# Fitting a two-helix minibinder to a polyketide cyclase/dehydrase

The site on this polyketide cyclase/dehydrase from Pseudomonadota posed a problem of mixed chemistry. Nonpolar side chains lay beside arginines on its strands, with a glycine-rich loop bearing a glutamate on one side and a largely polar helix on the other. A partner had to cover the nonpolar surface without stranding charged groups away from water.

Target sequence: MPTVRARRIINAPVAQIWAAIRDFGSHSQWIEHHPKITLEGGDGLTIGVRRRVTYSDGSYFDEVLTGMDDRVWVQEYDVIGELPLPVYNVYGAMQLYPVSGEGPTLVERRLTYDTPLSEAEARDFEQSRLQLLSGSLDILAALFE

Starting minibinder, 64 residues: SERYKMTREELIKEIAENQKLMQQAEAAFMKLGKDDPASYMQEHNILLEELQELQRQLAEVEAE

Backbone model:
């Protein structure tokens, strides 16, 4: 299963960034196009809570919070339901690594999936996911500048 | 983590990006007086392992 990783240094302490992202319902400000996020089955800190991410054109995807560890700064989720592309077993993570106690922080987004796409199509899809993840990290960084 | 085989040009770009992150992290660590060396070494090792793997892949592509 290939894993796409986007990384960025954000000029803020790890605890400050983590406080902003640990609520699974609070990501709208830094996800591209600022979609609406609604929660079912708990609040944004509840393992197993489902979120629906809905864009202005009415398209959406659903995700389940599968893990969160405040000790090591990791949040994990599964993408559930049918997707418009032939990808499956899709899951992602946010991971923070402090550089120092006062900041900055190395922030990583990961996305892992299976795909039956051809090698050339799969490589193009991987590059598009890298751009999406990197773009979201740029928006996130701007919240702390 | 497994990626689809990258071209030489893609590998060079990925190496440069990784090195830029390593330089940014080192500069910040030095500027802040090396206040948390355990945290710095953890993230440094993550970036270093990725750099070494990218360099290994580049050497493989260039040997073809």
């Amino acid at each position: 299963m290939p894993t796409v990783r986007a990384r960025r240094i954000i000029n803020a302490p790890v605890a400050q960034i983590w406080a902003a992202i640990r609520d699974f319902g609070s990501h709208s400000q830094w996800i591209e196009h600022h979609p609406k996020i609604t929660l079912e089955g708990g609040d944004g800190l509840t393992i197993g809570v489902r979120r629906r991410v809905t864009y202005s054109d009415g398209s959406y995807f659903d995700e389940v919070l599968t893990g969160m560890d405040d000790r090591v700064w990791v949040q994990e989720y599964d993408v559930i339901g049918e997707l418009p592309l032939p990808v499956y077993n899709v899951y992602g993570a946010m991971q923070l690594y402090p550089v120092s106690g006062e900041g900055p922080t190395l922030v990583e987004r990961r996305l892992t999936y299976d795909t039956p796409l051809s090698e050339a199509e799969a490589r193009d899809f991987e590059q598009s996911r890298l751009q999406l993840l990197s773009g979201s990290l740029d928006i996130l960084a701007a919240l702390f500048e | 983590s497994e990626r689809y085989k990258m071209t030489r040009e893609e590998l060079i770009k990925e190496i440069a990006e990784n090195q830029k992150l390593m330089q940014q992290a080192e500069a910040a660590f030095m500027k802040l007086g090396k206040d948390d060396p355990a945290s710095y070494m953890q993230e440094h090792n993550i970036l270093l392992e990725e750099l070494q793997e990218l360099q290994r892949q580049l050497a493989e592509v260039e040997a073809e």

All structures and binding outcomes described here were computed, and none was measured in an experiment. Each mutant carried one change to the running best and was compared with it, and a change was carried forward only where stated.

## 1. Gln42Phe

Swapped into the starting design, Gln42Phe severely impaired predicted binding. Gln42, on the binder's second helix, had only grazed target Tyr97, and the mutant could not be placed reliably on the target. A rigid ring may have been too bulky here, although no dependable structure showed a clash.

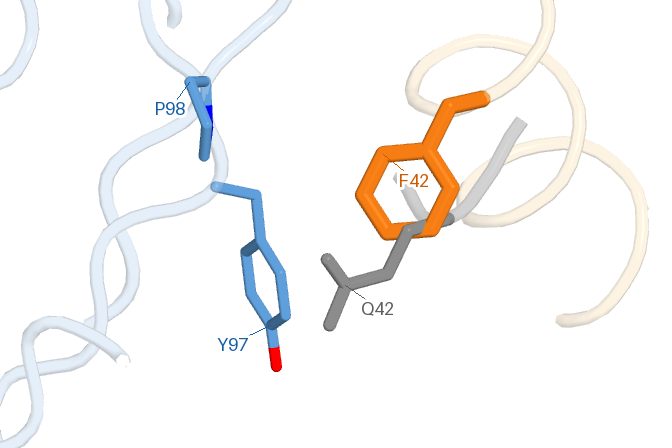
Gln42Phe near target Tyr97 and Pro98, with the old side chain in gray, the new one in orange and target residues in blue. Here and below, any dashes link polar atoms that lie close in one sampled model; some don't hold up in repeat predictions, and the text doesn't count them.

## 2. Leu21Pro

For the Leu21Pro mutant, modelled binding deteriorated sharply. Leu21, on the binder's first helix, had rested against the target strand at Arg7, Arg8 and Ile9, whereas proline gave no credible complex. Proline lacks both leucine's reach and the amide hydrogen that a helix needs, so packing and fold may both have suffered.

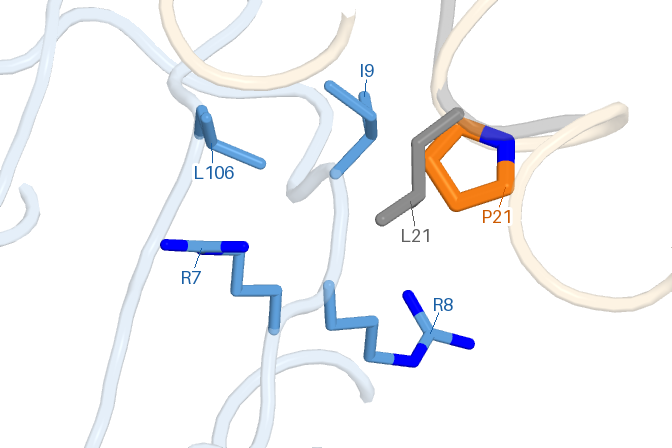
Leu21Pro, laid onto the earlier design's pose, beside target Arg7, Arg8, Ile9 and Leu106.

## 3. Asn18Gly

When introduced into this binder, Asn18Gly greatly weakened computed binding. Binder Asn18 had made only glancing contact with target Arg7, yet without it the binding geometry became uncertain. Glycine's flexibility, which tends to loosen helices, seemed a likelier cause than the loss of so small a contact.

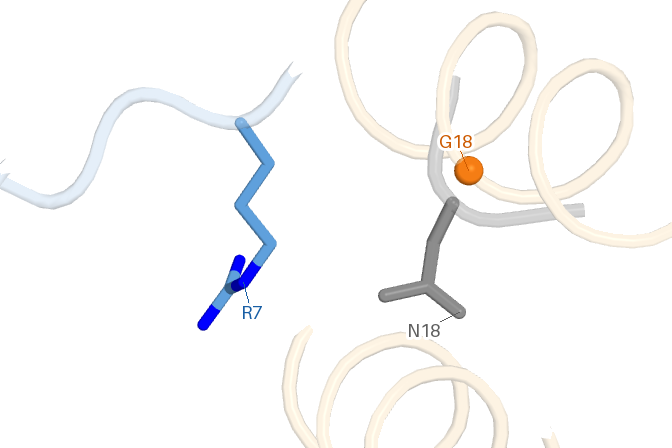
Asn18Gly beside target Arg7.

## 4. Glu26Tyr

With the running best as the baseline, Glu26Tyr lowered predicted affinity steeply. Glu26, on the binder's first helix, had no lasting contact with the target, and the tyrosine mutant found no well-defined placement. The contacts did not explain this loss.

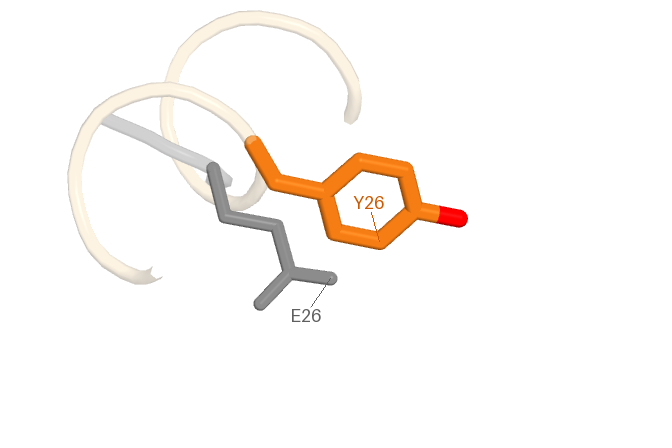
Glu26Tyr, with no target residue near enough to be drawn.

## 5. Leu21Ile

For the binder carrying Leu21Ile, modelled association was strongly disfavored relative to the running best. Leucine's fit against target Arg7, Arg8 and Ile9 again gave way to an unresolved complex. Isoleucine has the same size but branches closer to the backbone. Together with the proline result, this suggested that the position depended on leucine's shape and helical preference as well as its nonpolar character.

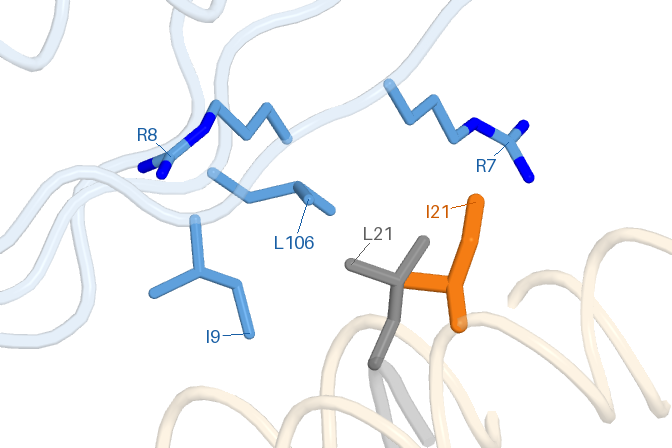
Leu21Ile beside target Arg7, Arg8, Ile9 and Leu106.

## 6. Asp35Lys

The prediction for Asp35Lys was that binding went up substantially. Asp35, in the loop between the binder's helices, had formed a hydrogen bond to the backbone of target Gly101. Lysine instead made a salt bridge with target Glu102, and farther away binder Tyr4 gained packing against target Thr115. Reversing the charge probably replaced repulsion from the target's acidic loop with attraction. This mutant became the running best.

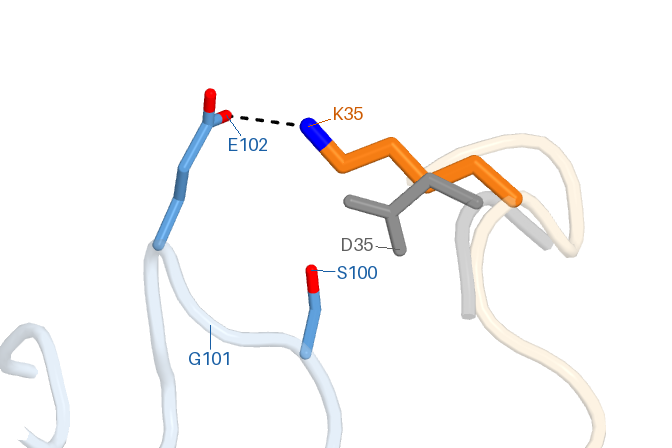
Asp35Lys beside target Ser100, Gly101 and Glu102.

## 7. Ser1Met

Placed in the running best, Ser1Met did not appreciably alter predicted binding. The binder's terminal serine had brushed target Thr3 and Arg5, and methionine lay just as lightly against the target's own Met1 and Thr3. The longer side chain apparently found nowhere to bury itself.

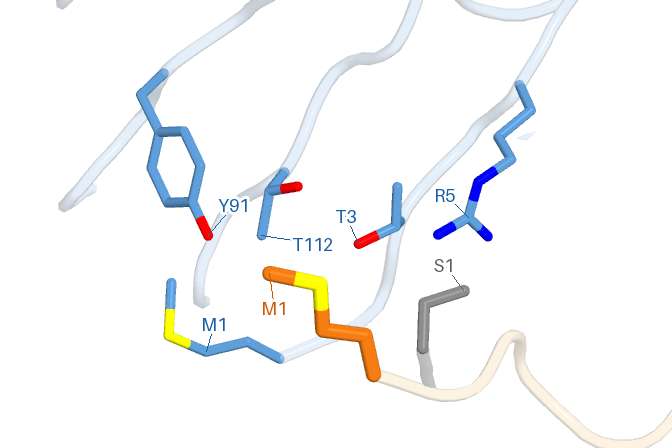
Binder Ser1Met near target Met1, Thr3, Arg5, Tyr91 and Thr112.

## 8. Glu10Met

For the Glu10Met mutant, computed binding persisted essentially unchanged. Glu10, on the binder's first helix, had skimmed Arg123 and Gln127 of the target helix, and methionine packed against both. The closer contact brought no advantage, perhaps because these polar partners offered little hydrophobic reward.

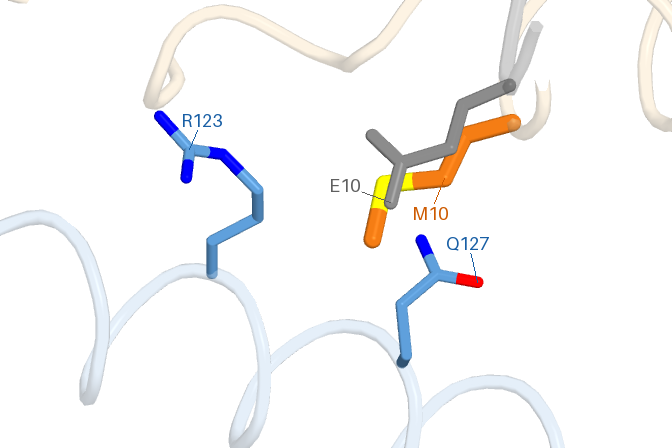
Glu10Met beside target Arg123 and Gln127.

## 9. Tyr40Asp

Once introduced, Tyr40Asp badly impaired modelled binding. Tyr40, early in the binder's second helix, had lightly touched target Pro98 and Val99. The mutant adopted a different pose, in which aspartate just reached target Ser100. A short, charged side chain was presumably a poor substitute for a ring beside this nonpolar stretch.

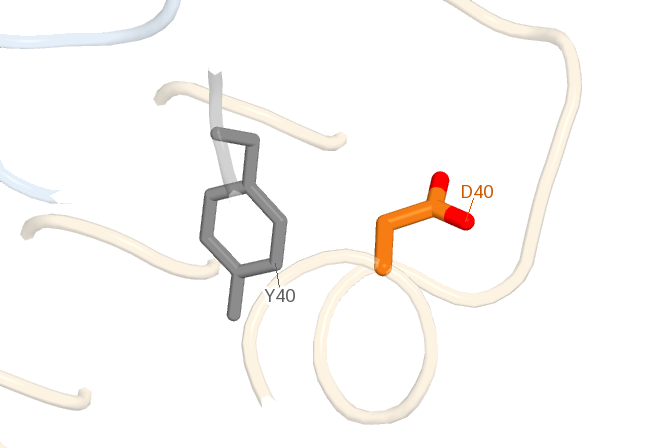
Tyr40Asp, with the old binder laid onto the new pose and no target residue close enough to be drawn.

## 10. Glu17His

Relative to the running best, Glu17His raised predicted affinity. Glu17, on the binder's first helix, had lacked a steady partner, whereas histidine formed a hydrogen bond to the backbone of target Arg7. Binder Glu10 also gained packing against target Gln127, and binder Leu32 against target Ser100. Imidazole can donate as well as accept a hydrogen bond, which may have suited the strand's exposed backbone. The change was carried forward alongside Asp35Lys.

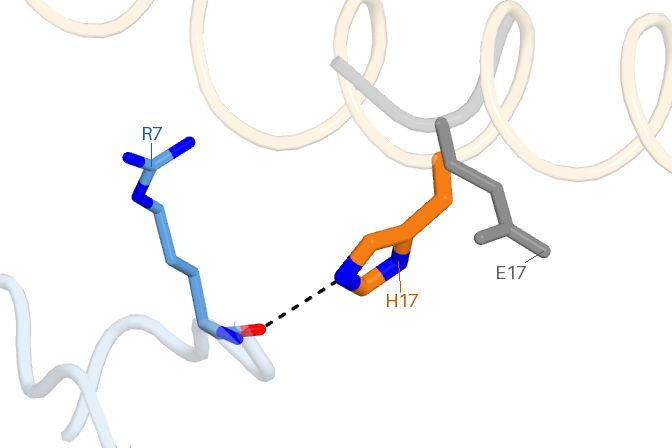
Glu17His beside target Arg7.

## 11. Glu43Phe

With Glu43Phe, computed association was heavily disfavored relative to the running best. Glu43, on the binder's second helix, had sat loosely over target Tyr97, Pro98, Val99 and Leu106. Phenylalanine pressed against all of these and target Ile9. However, binder Glu2 lost its backbone hydrogen bond with target Thr3, and binder Ala25 and Leu32 lost their packing against target Val99 and Ser100, respectively. The large ring may have acted as a wedge, gaining local contact at the expense of the wider fit.

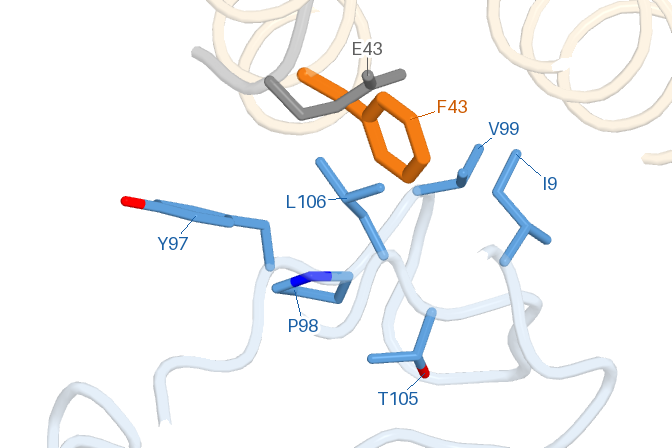
Glu43Phe among target Ile9, Tyr97, Pro98, Val99, Thr105 and Leu106.

## 12. Phe29Asn

For Phe29Asn, predicted binding was flat. Phe29, late in the binder's first helix, had grazed target Val99 and Ser100, and asparagine grazed only Val99. Binder Asp36 and Ser39 gained hydrogen bonds to target Ser100 and the Pro98 backbone, respectively, and the salt bridge from binder Lys35 to target Glu102, which had lapsed in the running best, returned. Meanwhile, binder Tyr4 lost packing against target Arg123 and Glu126, as did binder Ala25 against target Val99. The gains and losses appeared to cancel.

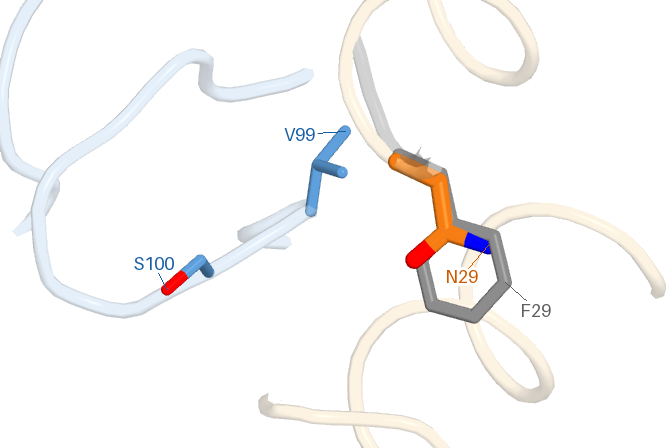
Phe29Asn beside target Val99 and Ser100.

## 13. Phe29Tyr

Swapped into the running best, Phe29Tyr left modelled binding about the same. Tyrosine settled against target Ser100, which phenylalanine had only brushed, while binder Tyr4 lost its packing against target Thr115. Since asparagine and both rings served about equally, this position seemed to contribute little to recognition.

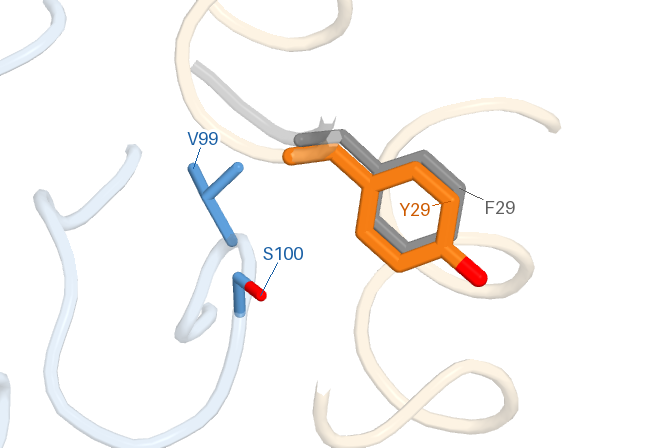
Phe29Tyr beside target Val99 and Ser100.

## 14. Ala28Ser

For the Ala28Ser mutant, predicted binding deteriorated greatly. Ala28, on the binder's first helix, had packed against target Pro104, and with serine no trustworthy arrangement emerged. A hydroxyl is costly to bury against a nonpolar ring, and serine favors helices less than alanine does. Either effect could have contributed.

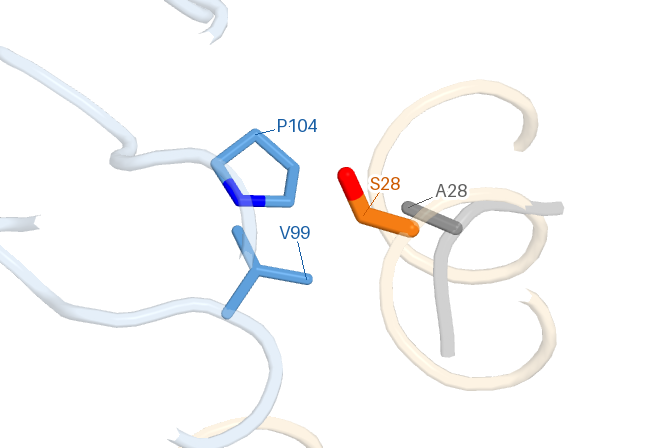
Ala28Ser, laid onto the earlier design's pose, near target Val99 and Pro104.

## 15. Ser1Val

When introduced into this binder, Ser1Val had no clear effect on computed binding. In the running best, binder Ser1 now lay against target Thr3, whereas valine made only faint contact with target Met1 and Pro2. As with methionine, the result suggested a tolerant chain end.

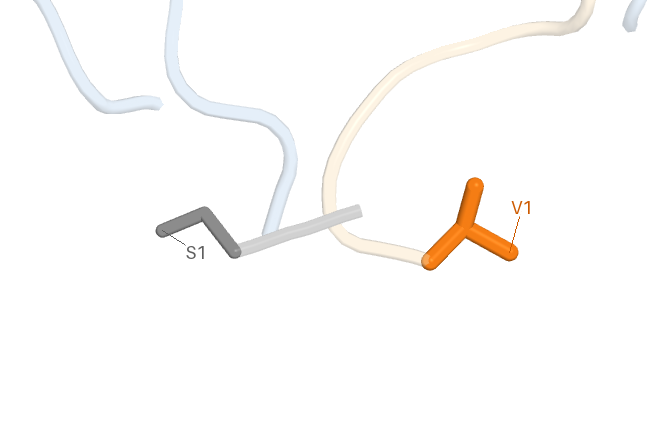
Ser1Val, with the old binder laid onto the new pose and no target residue within drawing range.

## 16. Tyr40Met

Against the running best, Tyr40Met lowered predicted affinity by a wide margin. Binder Tyr40 had by now packed against target Val99, but methionine held no steady contact and the pose shifted. Binder Leu21 gained packing against target Leu106, and binder Gln24 and Ala25 against target Ile9. In exchange, binder Glu2 lost its backbone bond to target Thr3, and binder Tyr4 its packing against target Pro2 and Thr115. Since both charged and flexible nonpolar replacements fared poorly, the tyrosine ring probably helped set the binder's orientation.

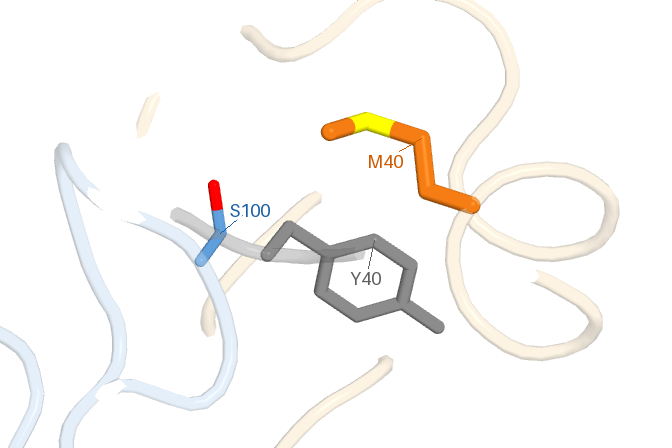
Tyr40Met near target Ser100, with the old binder laid onto the new pose.

## 17. Glu43Val

For the binder carrying Glu43Val, modelled association was strongly favored over the running best. Valine packed against target Tyr97, Val99 and Leu106, which glutamate had merely skimmed. Binder Lys35 regained its salt bridge with target Glu102, and binder Asp36 formed a hydrogen bond to target Ser100. That serine lost its packing with binder Leu32 and its bond to the backbone of binder Lys35, while binder Ala25 ceased packing against target Val99.

Valine probably spared the cost of holding a carboxylate over a nonpolar patch. Phenylalanine had also removed the charge, so compact size seemed to be the deciding difference. This mutant became the running best.

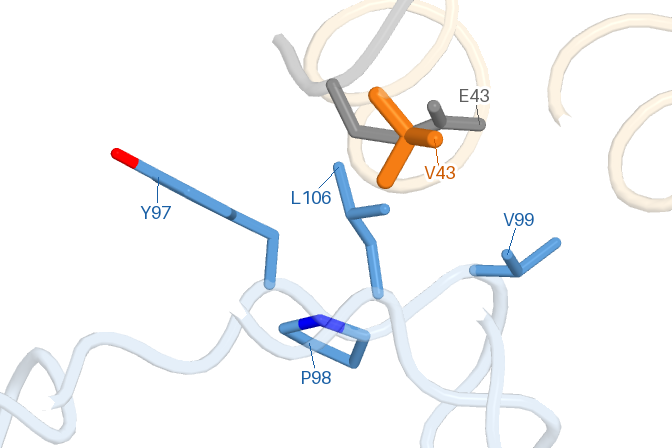
Glu43Val among target Tyr97, Pro98, Val99 and Leu106.

## 18. Ala16Arg

The prediction for Ala16Arg was that binding stayed level. Neither side chain engaged the target steadily from this position on the binder's first helix, so the arginine probably faced solvent. A salt bridge appeared between binder Glu2 and target Arg5, without evident benefit.

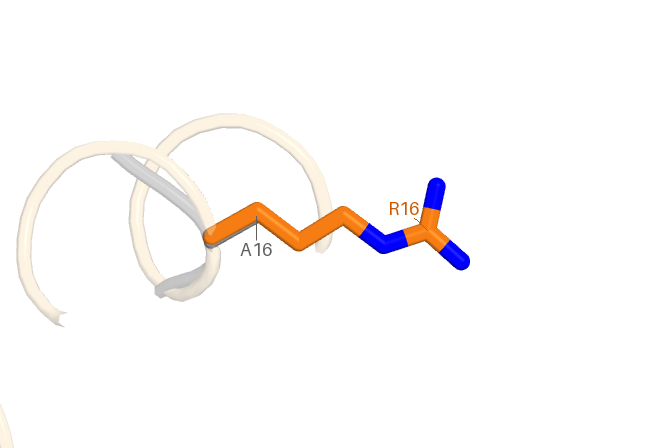
Ala16Arg, with no target residue near enough to be shown.

## 19. Arg3Asn

Substituted into the running best, Arg3Asn made little difference to computed binding. Arg3, in the binder's N-terminal loop, had lightly touched target Thr3 and Glu126. Asparagine packed against target Pro2 and Glu126 and formed hydrogen bonds to that glutamate and the target's Thr3 backbone. However, binder Glu2 lost its own backbone bond to target Thr3, and binder Tyr4 traded target Thr115 for Glu119. The loop seemed to have exchanged one arrangement for another of similar worth.

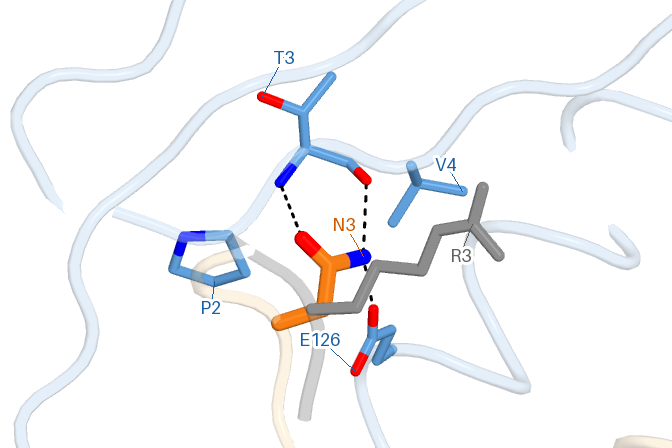
Arg3Asn beside target Pro2, Thr3, Val4 and Glu126.

## The resulting binder

The best design overall was mutant 17, which combined Glu17His, Asp35Lys and Glu43Val. Its predicted binding was far better than that of the starting design, and its interface was modelled with confidence.

Final sequence: SERYKMTREELIKEIAHNQKLMQQAEAAFMKLGKKDPASYMQVHNILLEELQELQRQLAEVEAE

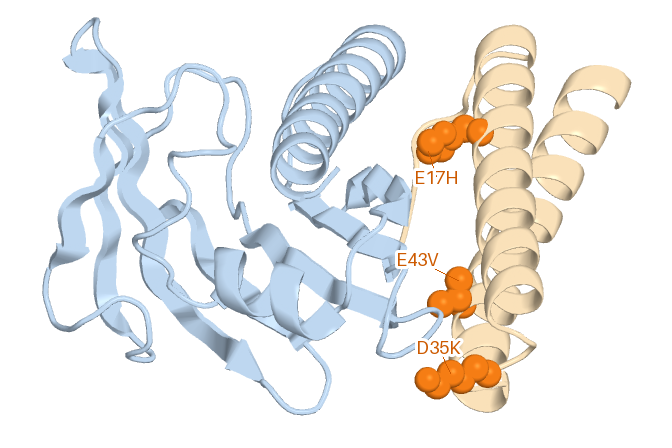
The whole final complex, with the target in pale blue, the binder in pale orange and the side chains from Glu17His, Asp35Lys and Glu43Val as orange spheres.

## What this target wants from a binder

The predictions favored a nonpolar core of closely matched shapes. On the binder's first helix, this meant leucine at position 21 against target Arg7, Arg8 and Ile9, and alanine at 28 against target Pro104. On the second, it meant tyrosine at 40, which packed against target Val99 and shared a backbone hydrogen bond with it, and a compact valine at 43 over target Tyr97, Val99 and Leu106. Binder Ile46 and Leu47 extended this surface but were never varied.

Around the core, the predictions favored complementary polar groups: lysine at binder position 35 facing target Glu102, and histidine at 17 bonding to the backbone of target Arg7. Binder Glu2 and Tyr4, also never varied, held the N-terminal loop against the target. Binder positions 1, 3, 10, 16 and 29 tolerated the replacements tried.

The predictions disfavored, in the binder, phenylalanine at 42 or 43, proline or isoleucine at 21, serine at 28, and aspartate or methionine at 40. Glycine at 18 and tyrosine at 26 were also costly, although the original residues made little or no contact. Added contact alone was a poor guide, and the changes that improved predicted binding appeared to match the local charge, hydrogen bonding or available space while preserving the wider fit.